# Substitutions in an antibody against a mechanosensitive ion channel

Target, the mechanosensitive ion channel of Roseomonas mucosa (possibly a single domain): MVEGPSLWSVLAETGAVDPAQPREQVRRVVLATGRDGCVAVLALGEIAPDFAGRPVLLALRMDGQALDPAALRLAVPGEVRGGRSVRDLARLEVLAPGEEPLPVPPGNAERH

Starting antibody Fv, with heavy (HC) and light (LC) chains each numbered sequentially: VH: EVQLQQSGPVLVKPGASVKISCKASGYTSTHSYMHWVRQSNGKSLEWIGRIYPSDSDTSYKHNFKDKASLTVDKSSSTAYMELHSLTSEDSAVYYCARLGSGYWGQGTTLTVSS VL: QAVVTQESALTTSPGETVTLTCRSSTGDVTDEHLVNWVQEKPDHLFTGLIAGTSNRLPGVPARFSGSLIGDKAALTITGAQTEDEAIYFCALQQNAVWVFGGGTKLTVL

Predicted structure:
């Protein structure tokens, strides 16, 4: 059981995405980097509500237990392999080709 | 064009309750927070709370927990703030805003007068 | 609760670069505060400028930029224009609660 804010809601609060501009959303990706150096990539359209709307979470609780705020975890549901569910999340970035990354601090997930 | 249209000015007596509306148009996504903020007599802004329309997740500043109640009507793309047990200290201009995208309502003036 | 402090007033001239700052009583301002900058013009016209420290919001002119400088957040206007005369607020998020600064009145002469 995984609980936490949606990745989309966190991105929208940081200004890294504009919920009113779906054309800009389809051109972007999210890079999630763990402290061990693993990197997962999500197209923004996978999580954007006007497109696929997948419920990707920044996990604050797991199986009823609170996670360490410094060791947040990205939960990507519905996949056979867990490689995109990044542990110990260190960095989130929103990118488009030819643009500078827009950093999103993982600590914003501390709501609930 | 994105707009946040708030309900008109309100004059009430102490002890009353009021409900202020904020209707989103142009882009009406239920997947970003609506924030509520007030400004009293040209002073700094006070954050009151926020609501996530799709699931009604709410947070309030501590001093507004018993003063304000935030709700949404998703079918009309309208957010509401109800203010309770009003006193003259609650007289202010109240705003809805989407802080992460920079859109603010035009403000609703509330006057609480004996 | 945190107190967020801004300069009460600054004066600049057209074409000049001016920097407004935003300090927290609880410590250094970081990206986790989700620094938000808002412009207030006459008749209570509020427009968001910056979110997430440095992300320029829709329709905001490129002369506005947000950053962290030392222990503070900063809003920089590069090549100020007379229409930039306004009151500027910063807001910081901490523990799921937002706090606004007192606002900086920018005069452009």
């Amino acid at each position: 059981m995984v609980e936490g804010p949606s990745l989309w809601s966190v991105l929208a609060e940081t200004g890294a995405v504009d919920p009113a501009q779906p054309r800009e959303q389809v051109r972007r990706v999210v890079l999630a980097t763990g402290r061990d150096g693993c990197v997962a990539v999500l197209a923004l359209g996978e999580i954007a509500p006007d497109f696929a709307g997948r419920p990707v979470l920044l996990a604050l609780r797991m199986d009823g237990q609170a996670l360490d705020p410094a060791a947040l975890r990205l939960a990507v549901p519905g996949e056979v392999r867990g490689g995109r569910s990044v542990r110990d999340l260190a960095r989130l970035e929103v990118l488009a080709p030819g643009e500078e990354p827009l950093p999103v601090p993982p600590g914003n997930a501390e709501r609930h | 064009e994105v707009q946040l249209q708030q309900s008109g000015p309100v004059l009430v007596k102490p002890g009353a309750s009021v409900k202020i509306s904020c209707k989103a148009s142009g882009y009406t996504s239920t997947h970003s927070y609506m924030h509520w903020v007030r400004q009293s007599n040209g002073k700094s802004l006070e954050w009151i709370g926020r609501i996530y329309p799709s699931d009604s997740d709410t947070s309030y500043k501590h001093n507004f927990k018993d003063k304000a109640s935030l709700t949404v009507d998703k079918s009309s793309s309208t957010a509401y703030m109800e203010l309770h047990s009003l006193t003259s200290e609650d007289s202010a201009v109240y705003y809805c805003a989407r802080l992460g995208s920079g859109y603010w309502g035009q403000g609703t003036t509330l006057t609480v007068s004996s | 609760q945190a107190v967020v402090t801004q300069e009460s007033a600054l004066t600049t001239s057209p074409g000049e670069t001016v920097t407004l700052t935003c300090r927290s009583s609880t410590g250094d301002v970081t990206d986790e505060h989700l620094v938000n900058w808002v412009q207030e013009k006459p008749d209570h016209l509020f427009t968001g400028l910056i979110a997430g420290t440095s992300n320029r919001l829709p329709g905001v002119p490129a002369r506005f930029s947000g950053s962290l400088i030392g222990d503070k957040a900063a809003l920089t206007i590069t090549g100020a224009q007379t229409e930039d005369e306004a009151i500027y607020f910063c807001a910081l998020q901490q523990n799921a609660v937002w706090v606004f600064g007192g606002g900086t009145k920018l005069t452009v002469l």

All structures and binding effects described here are predicted by computation rather than measured in a laboratory.

## 1. LC D31N, N55T and L57I

What happens when these three conservative substitutions are combined?

Prediction: The mutant is predicted to bind far worse than the starting design, which remains the reference. Originally, LC D31 rests on target P105, LC N55 hydrogen-bonds to the target T14 backbone and contacts target G15, and LC L57 grazes that glycine. A shorter threonine may miss the hydrogen bond, but the mutant has no reliable modelled position, and no single substitution can be blamed.

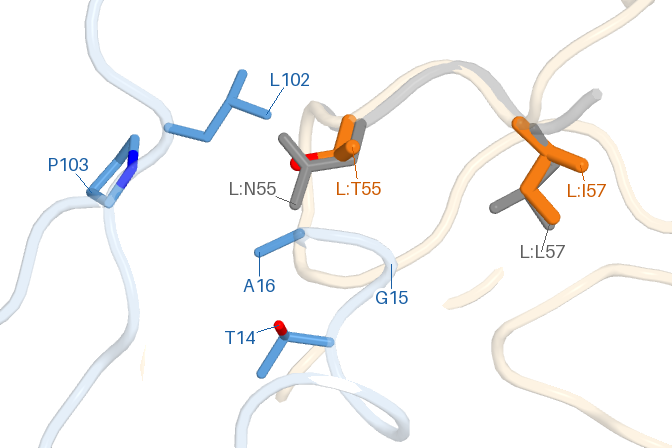
LC N55T and L57I overlaid on the reference pose near target T14, G15 and P103, with old side chains gray, new ones orange and target residues blue. Here and below, any dashes link polar atoms that lie close in one sampled model; the text goes by what most predictions agree on, which may be fewer bonds.

## 2. HC G100S

How does adding a small side chain in CDR-H3 affect binding?

Prediction: HC G100S is expected to reduce affinity sharply and is dropped. The glycine lightly touches target A12, E13 and G15, whereas the serine mutant cannot be placed with confidence. There may be no room for a side chain, or the loop may need a backbone shape that favors glycine.

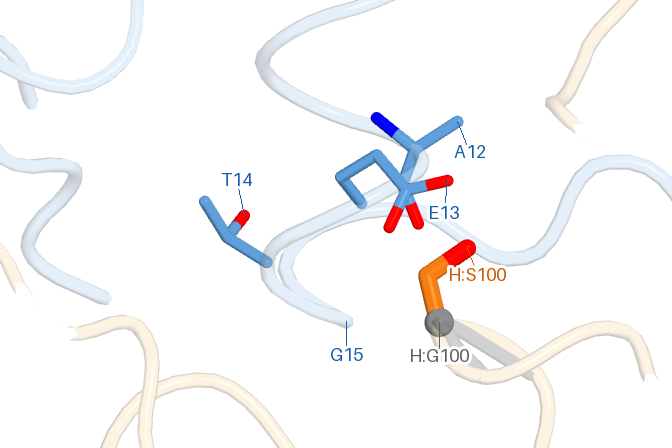
HC G100S overlaid on the reference pose beside target A12, E13, T14 and G15.

## 3. LC L34N

What follows from exchanging a CDR-L1 leucine for asparagine?

Prediction: LC L34N is expected to enhance affinity, and this mutant becomes the reference. Leucine lies against target P105 and N108; asparagine instead hydrogen-bonds to the backbone of target E13 and packs against target T14. Its amide plausibly satisfies an exposed backbone group at the helix end, which a hydrocarbon cannot do. Elsewhere, LC A51 meets target T14, LC N55 hydrogen-bonds to the target P103 backbone, and HC D57 reaches target H112.

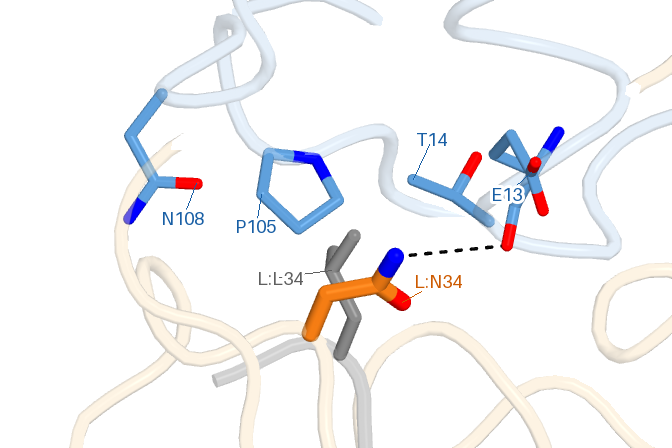
LC L34N with target E13, T14, P105 and N108.

## 4. HC S32Y

How does tyrosine compare with serine at this CDR-H1 position?

Prediction: HC S32Y is predicted to bind much worse, so serine stays. Serine only brushes target A12, and the tyrosine mutant yields no dependable arrangement. The ring may be too bulky for the space beside the target helix: a residue that makes little contact does not necessarily have room to grow.

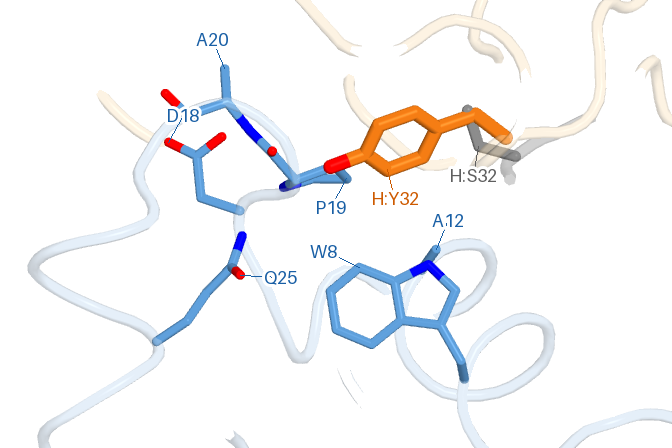
HC S32Y overlaid on the reference pose near target W8, A12, D18 and P19.

## 5. HC H31D and S32F, LC Q93G

What results from altering CDR-H1 and CDR-L3 together?

Prediction: The combination is expected to reduce affinity greatly and is set aside. In the reference, HC H31 hydrogen-bonds through its backbone to target W8 and leans on target P49, while HC S32 and LC Q93 skim target A12 and N108, respectively. The mutant docks differently: HC D31 forms a salt bridge with target R91, HC F32 meets target G37, and LC G93 has no lasting contact. A ring at HC 32 is again suspect, although its effect is not isolated.

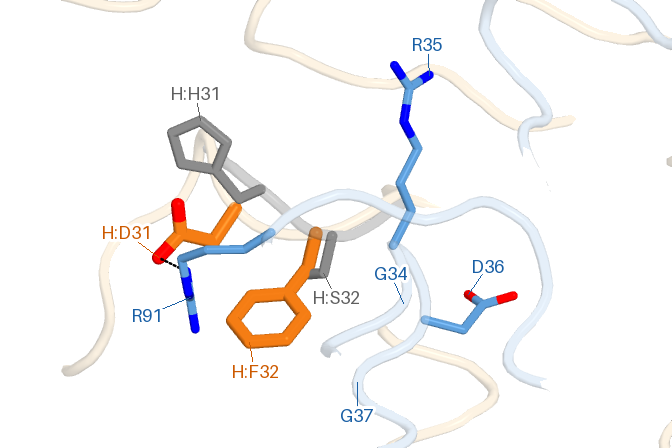
HC H31D and S32F near target G37 and R91, with the old binder overlaid on the new pose.

## 6. LC N95Q

Does lengthening an amide side chain in CDR-L3 matter?

Prediction: LC N95Q is predicted to bind about as well as the reference, which stands. Asparagine grazes target N108, A109 and E110. Glutamine settles against target E110, and LC Q93 gains a hydrogen bond to the target N108 backbone. These additions bring no clear benefit, perhaps because exposed polar groups are equally well served by water.

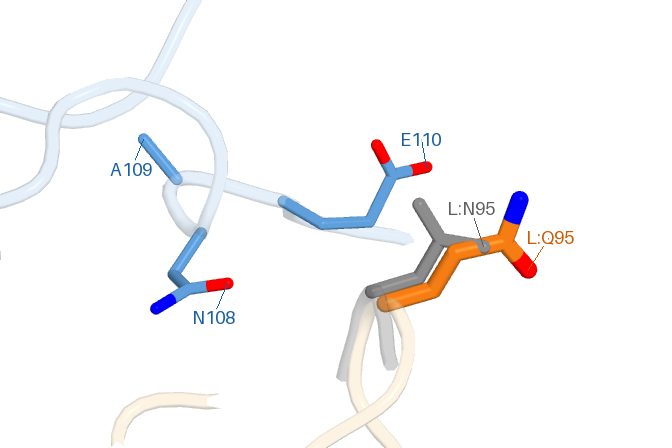
LC N95Q with target N108, A109 and E110.

## 7. LC E32D

What does shortening an acidic side chain in CDR-L1 do?

Prediction: LC E32D is expected to leave affinity essentially unchanged and is not adopted. The glutamate's backbone hydrogen-bonds to target N108, while aspartate makes only glancing contact with target P105, G107 and N108. That bond apparently contributes little in this setting, and the negative charge is preserved.

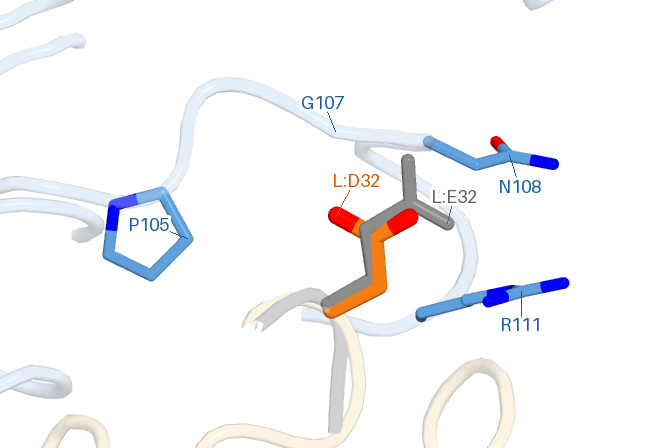
LC E32D with target P105, G107, N108 and R111.

## 8. LC D31L, G52P and L57N

How do these substitutions across CDR-L1 and CDR-L2 fare?

Prediction: The mutant is predicted to bind far worse and is discarded. In the reference, LC D31 contacts target P105, LC G52 shares a backbone hydrogen bond with target T14, and LC L57 just reaches target G15. No trustworthy complex emerges for the mutant. Proline lacks an amide hydrogen and restricts the backbone, so it could disrupt the pairing with target T14, though the other substitutions may contribute.

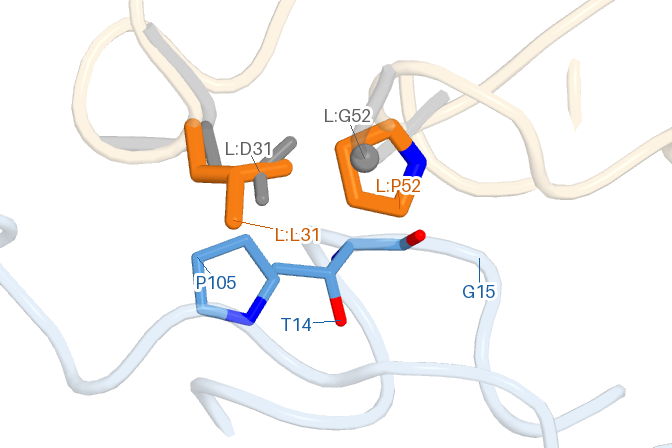
LC G52P and D31L overlaid on the reference pose near target T14, G15 and P105.

## 9. LC H33F

What is the effect of replacing a polar ring in CDR-L1 with a nonpolar one?

Prediction: LC H33F is predicted to bind better and joins LC L34N in the reference. Histidine has no persistent target contact, and phenylalanine merely brushes target P105. Meanwhile, HC D57 loses contact with target H112, as does LC P58 with target D18. The contacts do not explain the gain; an effect on loop shape is one possibility.

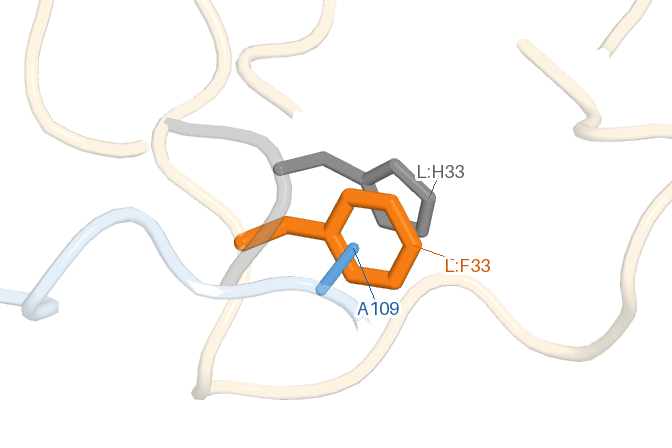
LC H33F with target A109.

## 10. HC Y27M

How does methionine compare with tyrosine in CDR-H1?

Prediction: HC Y27M is expected to make little difference to affinity, and the reference keeps tyrosine. The ring covers target P19 and A20, whereas methionine contacts only the alanine. Either side chain seems to offer enough nonpolar surface for this small patch.

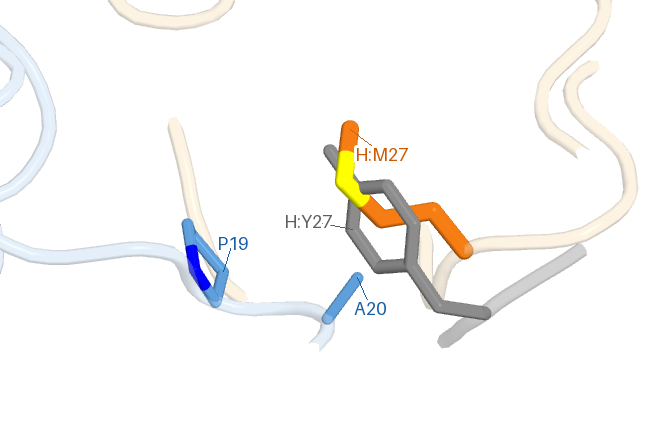
HC Y27M with target P19 and A20.

## 11. LC E32A, N34L and N95F

What happens when three polar residues in CDR-L1 and CDR-L3 become hydrophobic?

Prediction: These substitutions are expected to reduce affinity, and none is kept. LC E32A gives up a backbone hydrogen bond with target N108 and a salt bridge with target R111. LC N34L packs against target T14 and P105 but forfeits the bond to the target E13 backbone. LC N95F narrows a spread of faint contacts to target E110 alone. The salt bridge from HC R50 to target E13 also disappears. Mutant 3 suggests that restoring leucine accounts for part of the decline.

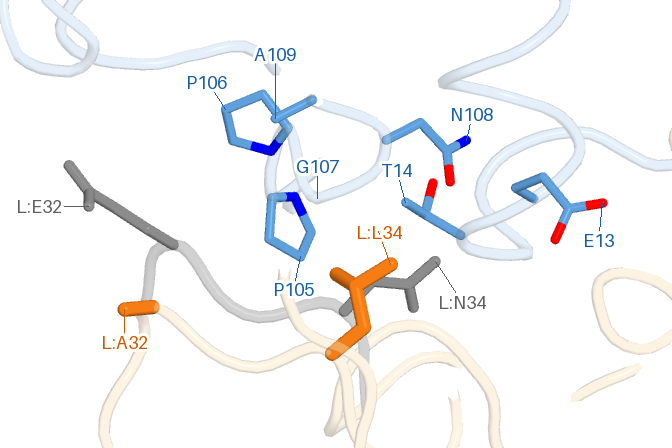
LC N34L and E32A with target E13, T14 and P105 through A109.

## 12. HC D57L, LC Q94Y and N95Q

What comes of pairing a CDR-H2 substitution with two in CDR-L3?

Prediction: Together they are expected to enhance affinity, and all three enter the reference. Unlike the glutamine it replaces, LC Y94 engages the target, lying against its A109 and R111. LC 95 goes from light touches to backbone hydrogen bonds with target G107 and A109, plus packing against target N108. LC T26 and V97 also meet target R111, and LC E32 meets target A109. HC 57 has no stable contact before or after.

A closer fit to this target loop probably explains the gain. LC N95Q alone is neutral in mutant 6, so its new bonds appear to depend on its surroundings.

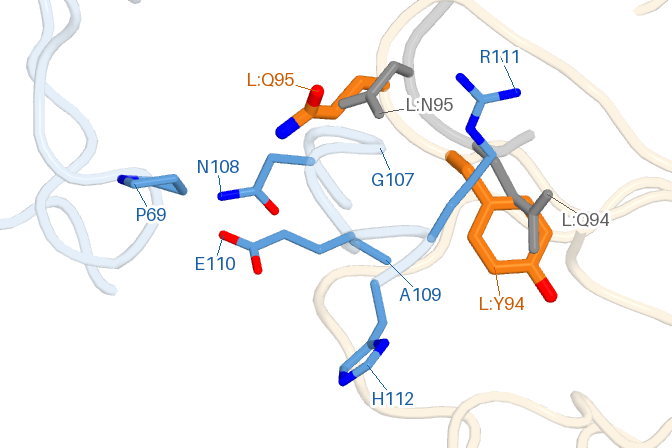
LC N95Q and Q94Y with target P69 and G107 through H112.

## 13. LC Y94V

How does valine perform in place of the new CDR-L3 tyrosine?

Prediction: LC Y94V is predicted to bind worse, so tyrosine is retained. Valine does not maintain the contacts with target A109 and R111. LC T26, E32 and Q93 also lose their packing against target R111, A109 and G107, respectively. Tyrosine's reach and broad face may hold the target loop where neighboring binder residues can meet it.

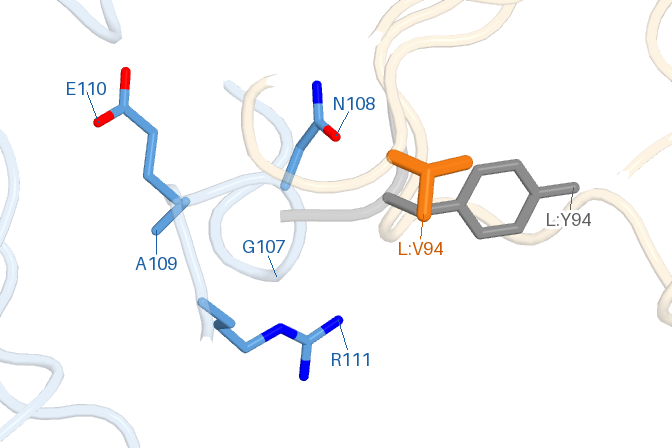
LC Y94V with target G107 through R111.

## 14. HC Y27R and G100D, LC F33L

What is the result of two new HC charges and a leucine in CDR-L1?

Prediction: This set is expected to reduce affinity severely, leaving the reference in place. Beforehand, HC Y27 lies on target P19 and A20, HC G100 skims target A12, E13 and G15, and LC F33 contacts target A109. The mutant's placement is too uncertain to assign contacts. Aspartate might crowd the site, as proposed for serine in mutant 2, and also repel target E13, but the three effects cannot be separated.

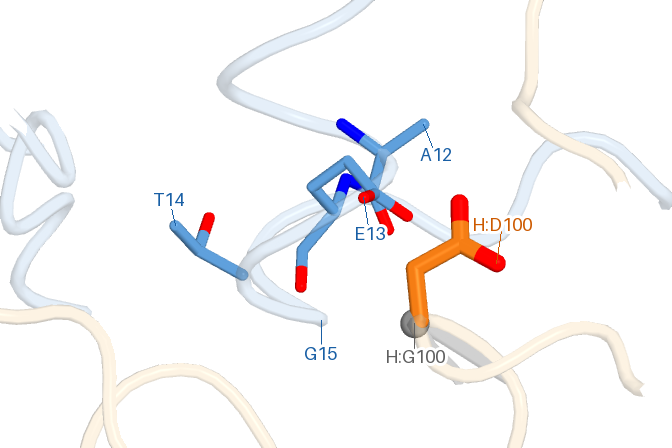
HC G100D overlaid on the reference pose beside target A12, E13, T14 and G15.

## 15. LC W98Y

What does exchanging one CDR-L3 aromatic residue for another do?

Prediction: LC W98Y is predicted to bind about the same and is not carried forward. Tryptophan grazes target E13, while tyrosine hydrogen-bonds to it. Because that glutamate already has polar partners in HC H35 and R50, another may add little.

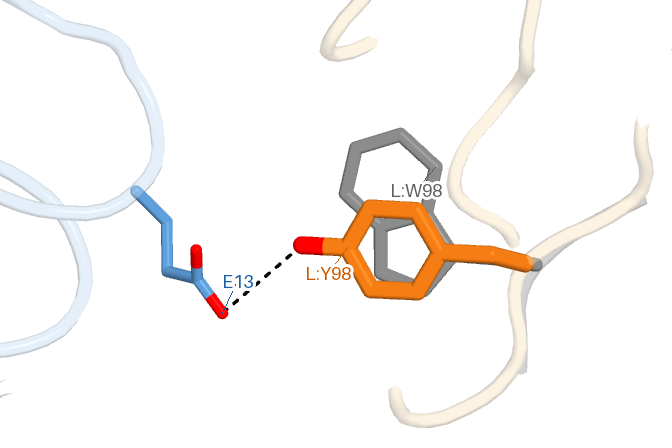
LC W98Y with target E13.

## The final design and what the predictions favor

Mutant 12 is the best overall and is predicted to bind far better than the starting antibody. It carries HC D57L and LC H33F, L34N, Q94Y and N95Q.

Final sequence: VH: EVQLQQSGPVLVKPGASVKISCKASGYTSTHSYMHWVRQSNGKSLEWIGRIYPSDSLTSYKHNFKDKASLTVDKSSSTAYMELHSLTSEDSAVYYCARLGSGYWGQGTTLTVSS VL: QAVVTQESALTTSPGETVTLTCRSSTGDVTDEFNVNWVQEKPDHLFTGLIAGTSNRLPGVPARFSGSLIGDKAALTITGAQTEDEAIYFCALQYQAVWVFGGGTKLTVL

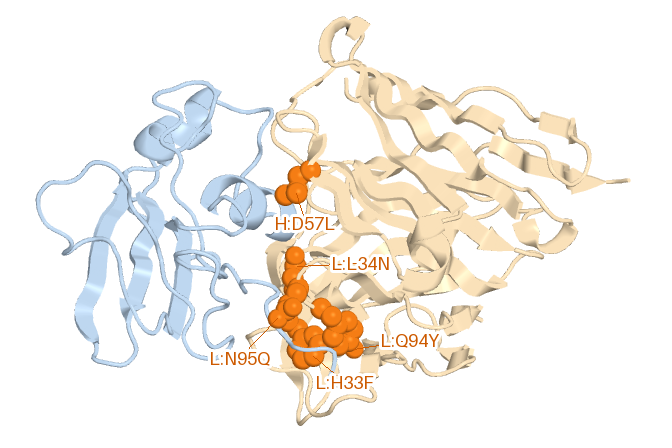
The whole final complex, with the target pale blue, the binder pale orange and side chains that differ from the start as orange spheres.

Around target E13 and T14, the predictions favor polar partners. Asparagine is preferred to leucine at LC 34, in a network that includes HC H35, HC R50, LC N55 and the LC G52 backbone. HC H31, Y33 and Y52 also contact the target's helical stretch, though none is tested alone.

Along the target loop from G107 to R111, they favor aromatic packing, with phenylalanine over histidine at LC 33 and tyrosine over valine at LC 94, accompanied by backbone hydrogen bonds from LC E32 and Q95. There is some latitude elsewhere: HC 27 accepts tyrosine or methionine, and LC 98 tryptophan or tyrosine.

The predictions argue against enlarging HC G100 or putting a ring at HC 32. They also caution against disturbing LC G52 and N55, although that evidence comes only from combined substitutions.